# Editing a nanobody against histidinol-phosphatase

The target is a bacterial histidinol-phosphatase.

Target sequence: MTDPTTETGETWLQERARVAEEIIRDAGAVALGYFDRLAELTVRSKGVQDVVSEADVAVEHLVKERLAQAFPHDAFLGEETGHADFPGSEGIWVVDPIDGTQPFVSGLRTWCVSVAYVRDGATVLGLVLNPAAGELFVGATDRPATLNGTEIHPSPATSVSEGLTFLGCSSRVGPEDVVPVLDRLMRAHGMFVRNGSGALGLCDVACGRLVGYVEPHINAWDCLGAVAVLEAAGARVSDYLTPETLLAGNKIIAATPAAYDELVSILG

Starting nanobody, numbered sequentially along the chain: QVQLVESGGGLVQPRGSLRLSCAASGFTIGNALVSWYRQAPGKEREMVSTILVVVNFTNYSDSVKGRFTISRDNAKNTVYLHMNSLKPEDTAVYYCNAWKGGENPWGQGTQVTVSS

A model of the two together, with the target as the first chain:
């Protein structure tokens, strides 16, 4: 049956994908402007290994305001504004204005803007933009995953021993949650990477740069944009999303299909 | 002061139906993750159903899927549990819980008894 269409003849998902791409590119330009002037940036601590800058606040404000104008019946969940009050909603935008704030304030290029749309219990759209690298990942339930408009697919690797695995960790977990995972990965002859951006690491699995990604706990705004990209690319992803985990976070496993079960064992 | 008040429990025959209510005061339930739990005598408290109220995003335990429905009424600041096809093993005290950024109130519980 036909879906409701907009003025442009688009489905609700097509309209959201188009508008979100416009917004994320503008947001990325703002973030990159701050990145180019790091010496002038105000950085505040939110806790141990947890920082925020005026770039995070400016980018989140821009994205939130633009989405509210375009889709006033959608809800918003962002890292910096937290769980904001909502009217009744058809779906929820899940946004990390700068995934990889520590890399960002340190002058490393491994950071991104992440935008996801959750509706009917699924992440139906995700966009992840690395402005410093000029890379936009897009995934949605109605299309193949792309990087800068080119279709992407996970690696053909069959084991963690055939490439790199992103080992994610945050200040929310201790060594007892991470060191055993590293031990099991290395005993399986895998090698790890960690660049400080969960969304970029997950997108690197989707496009075949990495074999897998494992993290004991990751917040929804750090991963859901990339989850949509992973699923549209044909990668395997753990069951991340419930009402509880949207707010509290969850573990995540993502991998090229043939290596997924091995990573399940490695995470434990 | 935040509160949750459950109501609607009672005695019902097998295959019967009940509707439980969880009414919130002191905060807007529309911003909360609201869960129903139950505890039968001698057993641990278990999750029955949960809802992220703002977007009507729901989850159910396997034991109640297809029989129970969680729903919201934002105008009444209330979440409901619609319980159909009740079985004796559904007998328990039912508790409502809300999580809203740092606050995690519980109701006092309402008894549901399904005759054997």

All structures and outcomes here come from computational prediction and scoring, and none has been confirmed by experiment.

## Round 1: p.Asn56Gly and p.Gly102Asp

These edits, in CDR2 and CDR3 respectively, are together predicted to be advantageous, and the variant becomes the reference. Neither position holds a lasting target contact before or after. However, binder Val54 gains a backbone-to-backbone hydrogen bond with target Ser89. A flexible glycine may let CDR2 adjust, but the two edits cannot be separated.

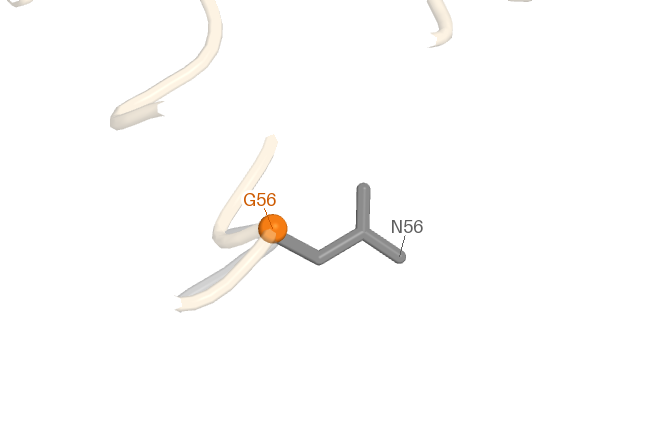
Position 56 in p.Asn56Gly, with no target residue near enough to draw; close-ups show old side chains in gray, new ones in orange and target residues in blue. Only one of the repeated predictions is pictured each time, with dashes for its possible hydrogen bonds; the text follows the consensus of the predictions, so the two can differ.

## Round 2: p.Phe57Tyr

This CDR2 edit is predicted to be severely damaging and is discarded. Binder Phe57 rests against target loop residues Gly121, Leu241, Thr242 and Pro243, whereas the tyrosine variant cannot be placed reliably on the target. The only addition is a hydroxyl, which suggests that the site lacks either room or a hydrogen-bond partner for it.

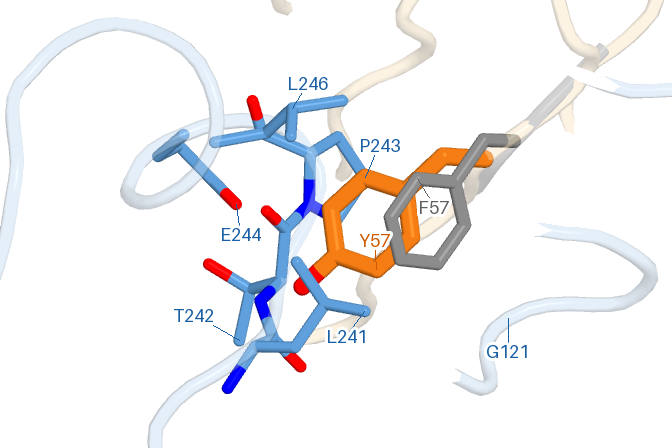
The p.Phe57Tyr variant laid onto the reference pose, beside target Gly121 and Leu241 to Glu244.

## Round 3: p.Thr50Gly, p.Phe57Val, p.Asn59Arg and p.Trp99Tyr

With three edits in CDR2 and one in CDR3, the variant is far inferior by the score, so the reference stands. In the reference, binder Thr50 touches target Glu244, Asn59 hydrogen-bonds to Glu244 and meets Thr242 and Pro243, and Trp99 touches Leu247. The variant has no dependable binding mode. Shrinking Thr50 and Phe57 probably removes useful contact surface, though no single edit can be blamed.

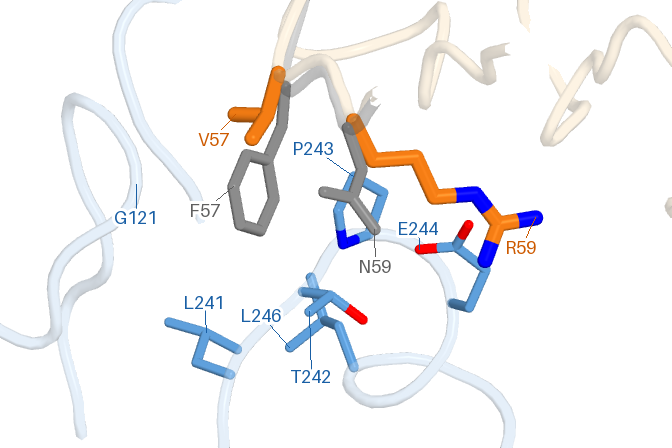
The p.Phe57Val and p.Asn59Arg edits laid onto the reference pose, near target Gly121, Pro243 and Glu244.

## Round 4: p.Val55Ile

The score ranks this CDR2 edit as superior, and it is carried forward. Binder Val55 touches target Gly91 and the strand residue Ile92. Isoleucine keeps both and also reaches Ser89. Its extra carbon plausibly fills more space while preserving the branched, nonpolar character that suits Ile92. The gain comes despite binder Asn31 losing a backbone hydrogen bond to target His83.

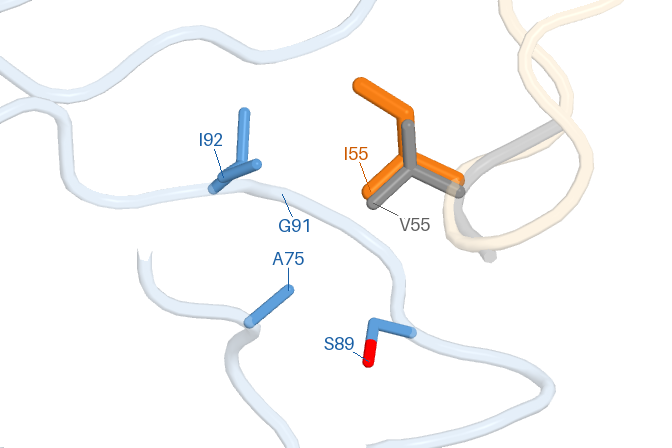
The p.Val55Ile edit among target Ala75, Ser89, Gly91 and Ile92.

## Round 5: p.Lys100Val

This CDR3 edit is predicted to be advantageous and joins the reference. Neither lysine nor valine engages the target persistently. Elsewhere, binder Thr50 gains a hydrogen bond to target Glu244 and gives up its contact with Pro243. The benefit may be indirect, perhaps through the shape of CDR3.

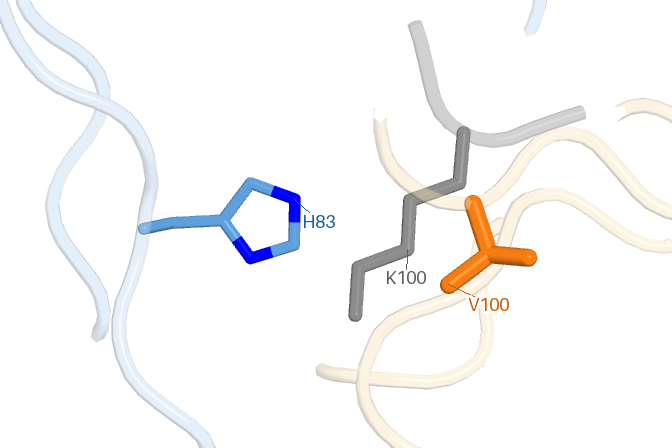
The p.Lys100Val edit, with target His83.

## Round 6: p.Gly30Ser and p.Gly101Lys

The pair, in CDR1 and CDR3 respectively, is predicted to be tolerated, with no real gain, and is not kept. Both positions lack stable target contacts with either residue. Binder Asn31 recovers its backbone hydrogen bond to target His83, but that bond brings no net advantage here.

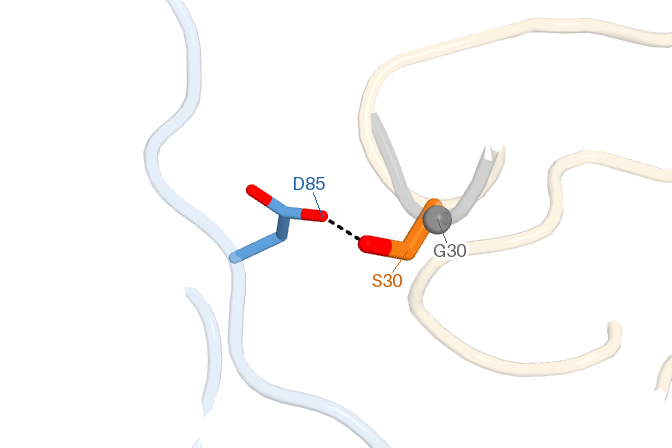
The p.Gly30Ser edit, with target Asp85.

## Round 7: p.Gly30Asp, p.Thr50Ala, p.Ile55Met and p.Phe57Leu

One CDR1 edit and three CDR2 edits are jointly predicted to be highly damaging and are dropped. The variant's placement becomes uncertain. Alanine lacks the hydroxyl that binder Thr50 can offer target Glu244. Methionine replaces the branched Ile55 lying along target Ser89 to Ile92, and leucine replaces the flat ring of Phe57. Any of these could matter, so nonpolar replacements are not automatically safe.

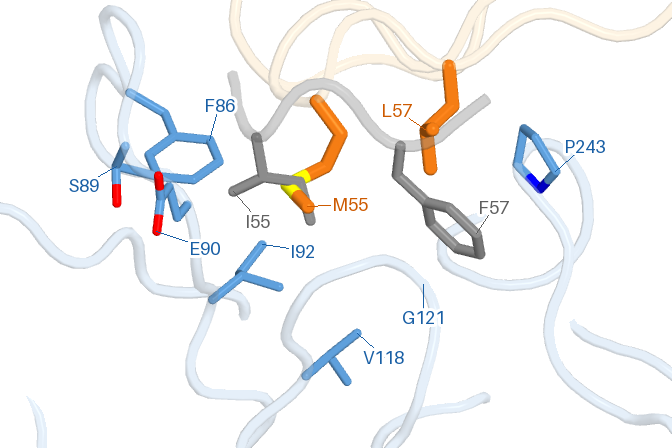
The p.Ile55Met and p.Phe57Leu edits, with target residues including Ser89, Ile92, Gly121 and Pro243.

## Round 8: p.Val54Glu

By the score, this CDR2 edit is inferior, and valine stays. Binder Val54 only grazes target Ala75, Ala84, Phe86 and Ser89, while glutamate sits more firmly against Ala75 and Phe86. Binder Asn31 also gains a hydrogen bond to target Asp85, and Thr50 regains Pro243. The likely cost is a charge placed against two nonpolar side chains, which the extra contact does not repay.

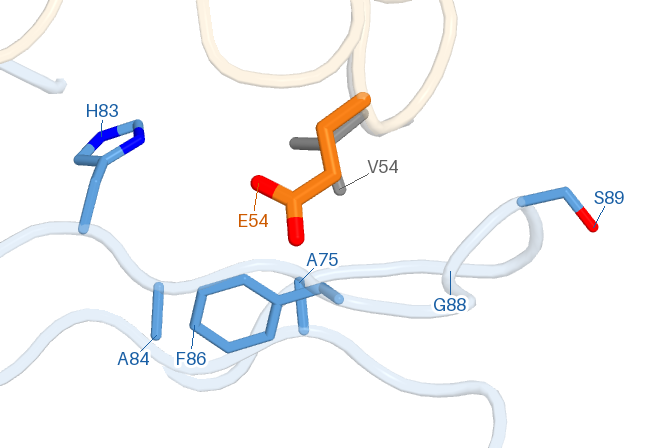
The p.Val54Glu edit, with target residues including Ala75, Ala84, Phe86 and Ser89.

## Round 9: p.Gly30Ser

On its own, this CDR1 edit is predicted to be tolerated, leaving the score essentially level and the reference unchanged. Like glycine, serine forms no lasting target contact. Together with round 6, this suggests that binder position 30 accepts a small polar side chain without profiting from it.

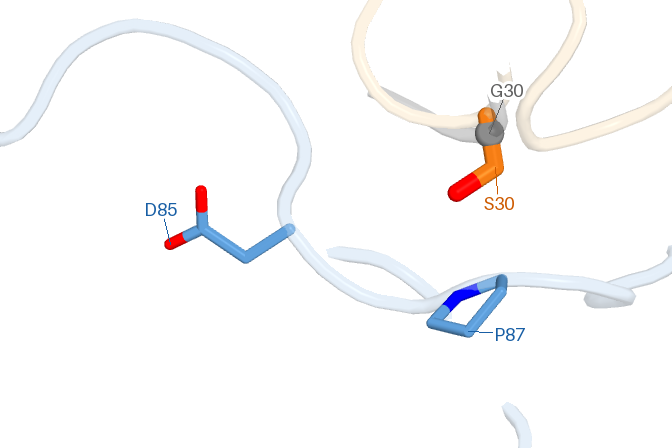
The p.Gly30Ser edit, with target Asp85 and Pro87.

## Round 10: p.Ala32Ser, p.Val54Ala, p.Ile55Thr and p.Trp99His

Spread over all three CDRs, these edits give a markedly inferior score and are set aside. Binder Thr55 keeps only target Ile92, losing Ser89, Glu90 and Gly91. Binder Ala54 touches Phe86, and Leu33 loses target Glu244, although Thr50 gains Pro243. Positions 32 and 99 make no regular contact in either design. Reduced coverage at position 55 is a plausible cause, but it is not isolated.

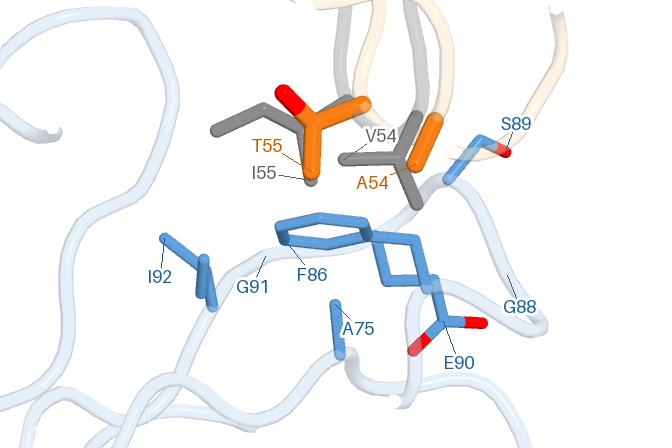
The p.Ile55Thr and p.Val54Ala edits beside target Ala75, Phe86 and Gly88 to Ile92.

## Round 11: p.Asn31His, p.Ile55Arg, p.Phe57Tyr and p.Asn59Arg

This set, with one edit in CDR1 and three in CDR2, is predicted to be very damaging and is not adopted. No trustworthy complex emerges. Long, charged arginines replace binder Ile55, beside target Ile92, and Asn59, beside target Thr242 and Pro243. Binder Asn31 has no firm contact to lose in this reference. Since p.Phe57Tyr alone was disruptive in round 2, the other edits cannot be judged.

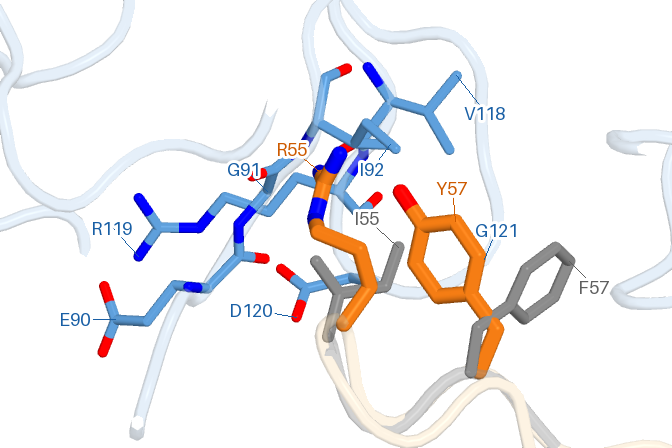
The p.Ile55Arg and p.Phe57Tyr edits laid onto the reference pose, near target Glu90 to Ile92 and Val118 to Gly121.

## Round 12: p.Ile55Thr and p.Phe57Tyr

The score places this CDR2 pair far below the reference, which is retained. Each edit introduces a hydroxyl where a nonpolar binder side chain meets the target, at Ile92 and around Pro243 respectively. As with every Tyr57 variant so far, the binding mode is unresolved, and threonine offers no rescue.

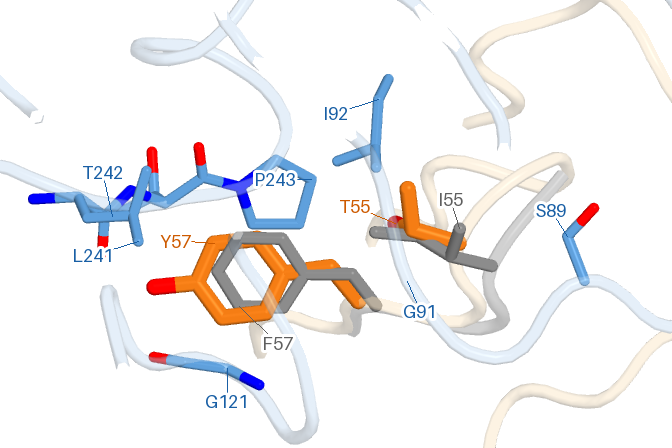
The p.Phe57Tyr and p.Ile55Thr edits laid onto the reference pose, near target Ser89, Ile92, Gly121 and Pro243.

## Round 13: p.Gly30Ser, p.Gly56Asn, p.Trp99Lys and p.Glu103Leu

Together, these edits across the three CDRs are predicted to be advantageous, and all enter the reference. None of the four positions has a persistent target contact before or after. Binder Thr50 trades its hydrogen bond with target Glu244 for contact with Pro243. This reverses the exchange in round 5, which also brought a gain, so the contacts do not explain the result. The return of Asn56 does suggest that glycine is dispensable there.

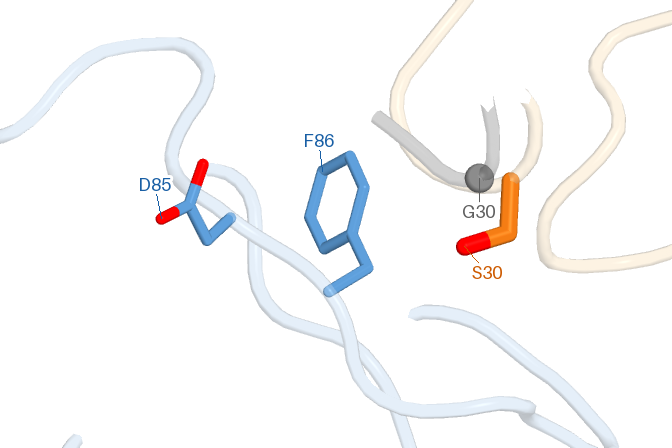
The p.Gly30Ser edit, with target Asp85 and Phe86.

## Round 14: p.Thr50Trp

This CDR2 edit is predicted to be strongly damaging, so threonine remains. Binder Thr50 sits against target Pro243, and with tryptophan the nanobody no longer settles convincingly on the target. The large double ring probably cannot fit where a compact side chain meets the proline.

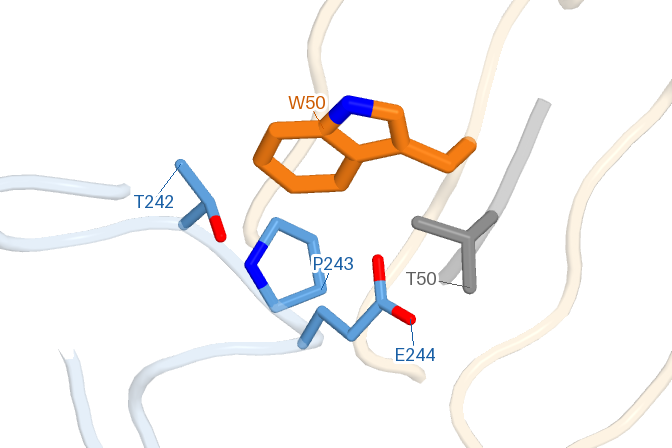
The p.Thr50Trp edit beside target Thr242, Pro243 and Glu244.

## Round 15: p.Ile55Thr and p.Phe57Met

These two CDR2 edits prove far inferior by the score and are not kept. Binder Met57 retains the phenylalanine's contacts and adds the target helix residue Leu246, while binder Leu52 gains Pro243 and Leu246. However, binder Thr55 loses target Ser89 and Gly91, and Val54 loses Ala75. The loss around position 55 echoes round 10, though a flexible methionine may also fit less well than a rigid ring.

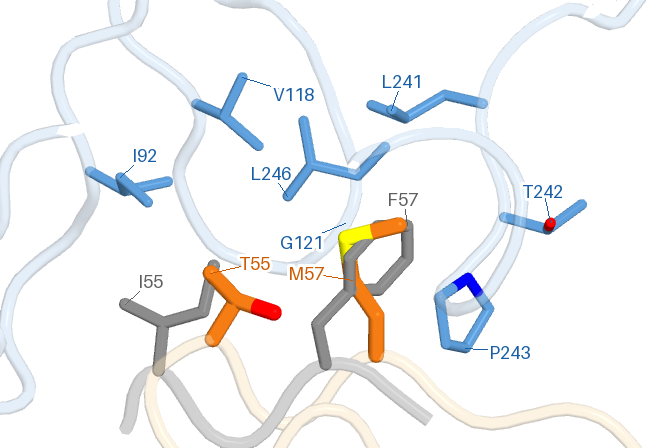
The p.Phe57Met and p.Ile55Thr edits, with target residues including Ile92, Gly121, Pro243 and Leu246.

## The final design

The best design overall is the reference from round 13. It is far superior to the start by the score, and its interface is predicted with confidence. It carries p.Gly30Ser, p.Val55Ile, p.Trp99Lys, p.Lys100Val, p.Gly102Asp and p.Glu103Leu.

Final sequence: QVQLVESGGGLVQPRGSLRLSCAASGFTISNALVSWYRQAPGKEREMVSTILVVINFTNYSDSVKGRFTISRDNAKNTVYLHMNSLKPEDTAVYYCNAKVGDLNPWGQGTQVTVSS

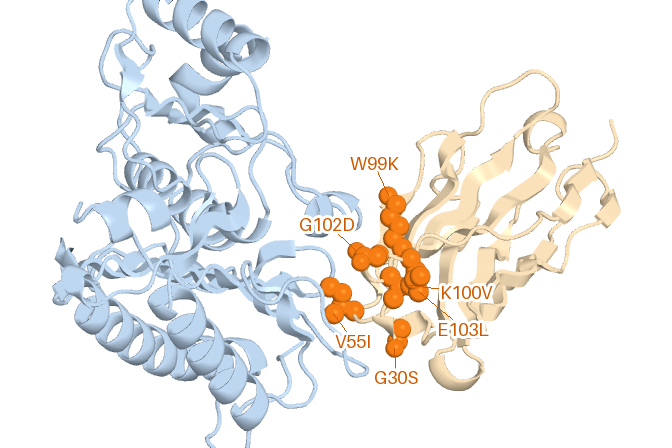
The whole final complex, with the target in pale blue, the binder in pale orange and side chains that differ from the start as orange spheres.

## What this target wants from a binder

The predictions favor an interface carried mainly by CDR2. Binder position 57 suits phenylalanine, set against target Gly121 and Leu241 to Pro243. Every variant replacing it fares much worse, although only tyrosine is tested alone. Position 55 suits a branched nonpolar side chain, with isoleucine preferred to valine against target Ser89, Gly91 and Ile92.

Around target Pro243, the favored design keeps compact Thr50 together with Leu33 and Asn59, and Leu33 also reaches target Glu244 and Leu247. Binder Val54 offers a small nonpolar side chain to target Ala75. Binder Asn31 hydrogen-bonds to target His83 and Asp85, though these bonds come and go without tracking the outcome. CDR3 accepts several edits and can improve the prediction without direct contact.

The predictions argue against a hydroxyl on the ring at binder position 57, great bulk at 50 and a negative charge at 54. Threonine at 55 is also suspect, though it appears only alongside other edits. Added contacts are most promising when their chemistry matches the target surface they cover.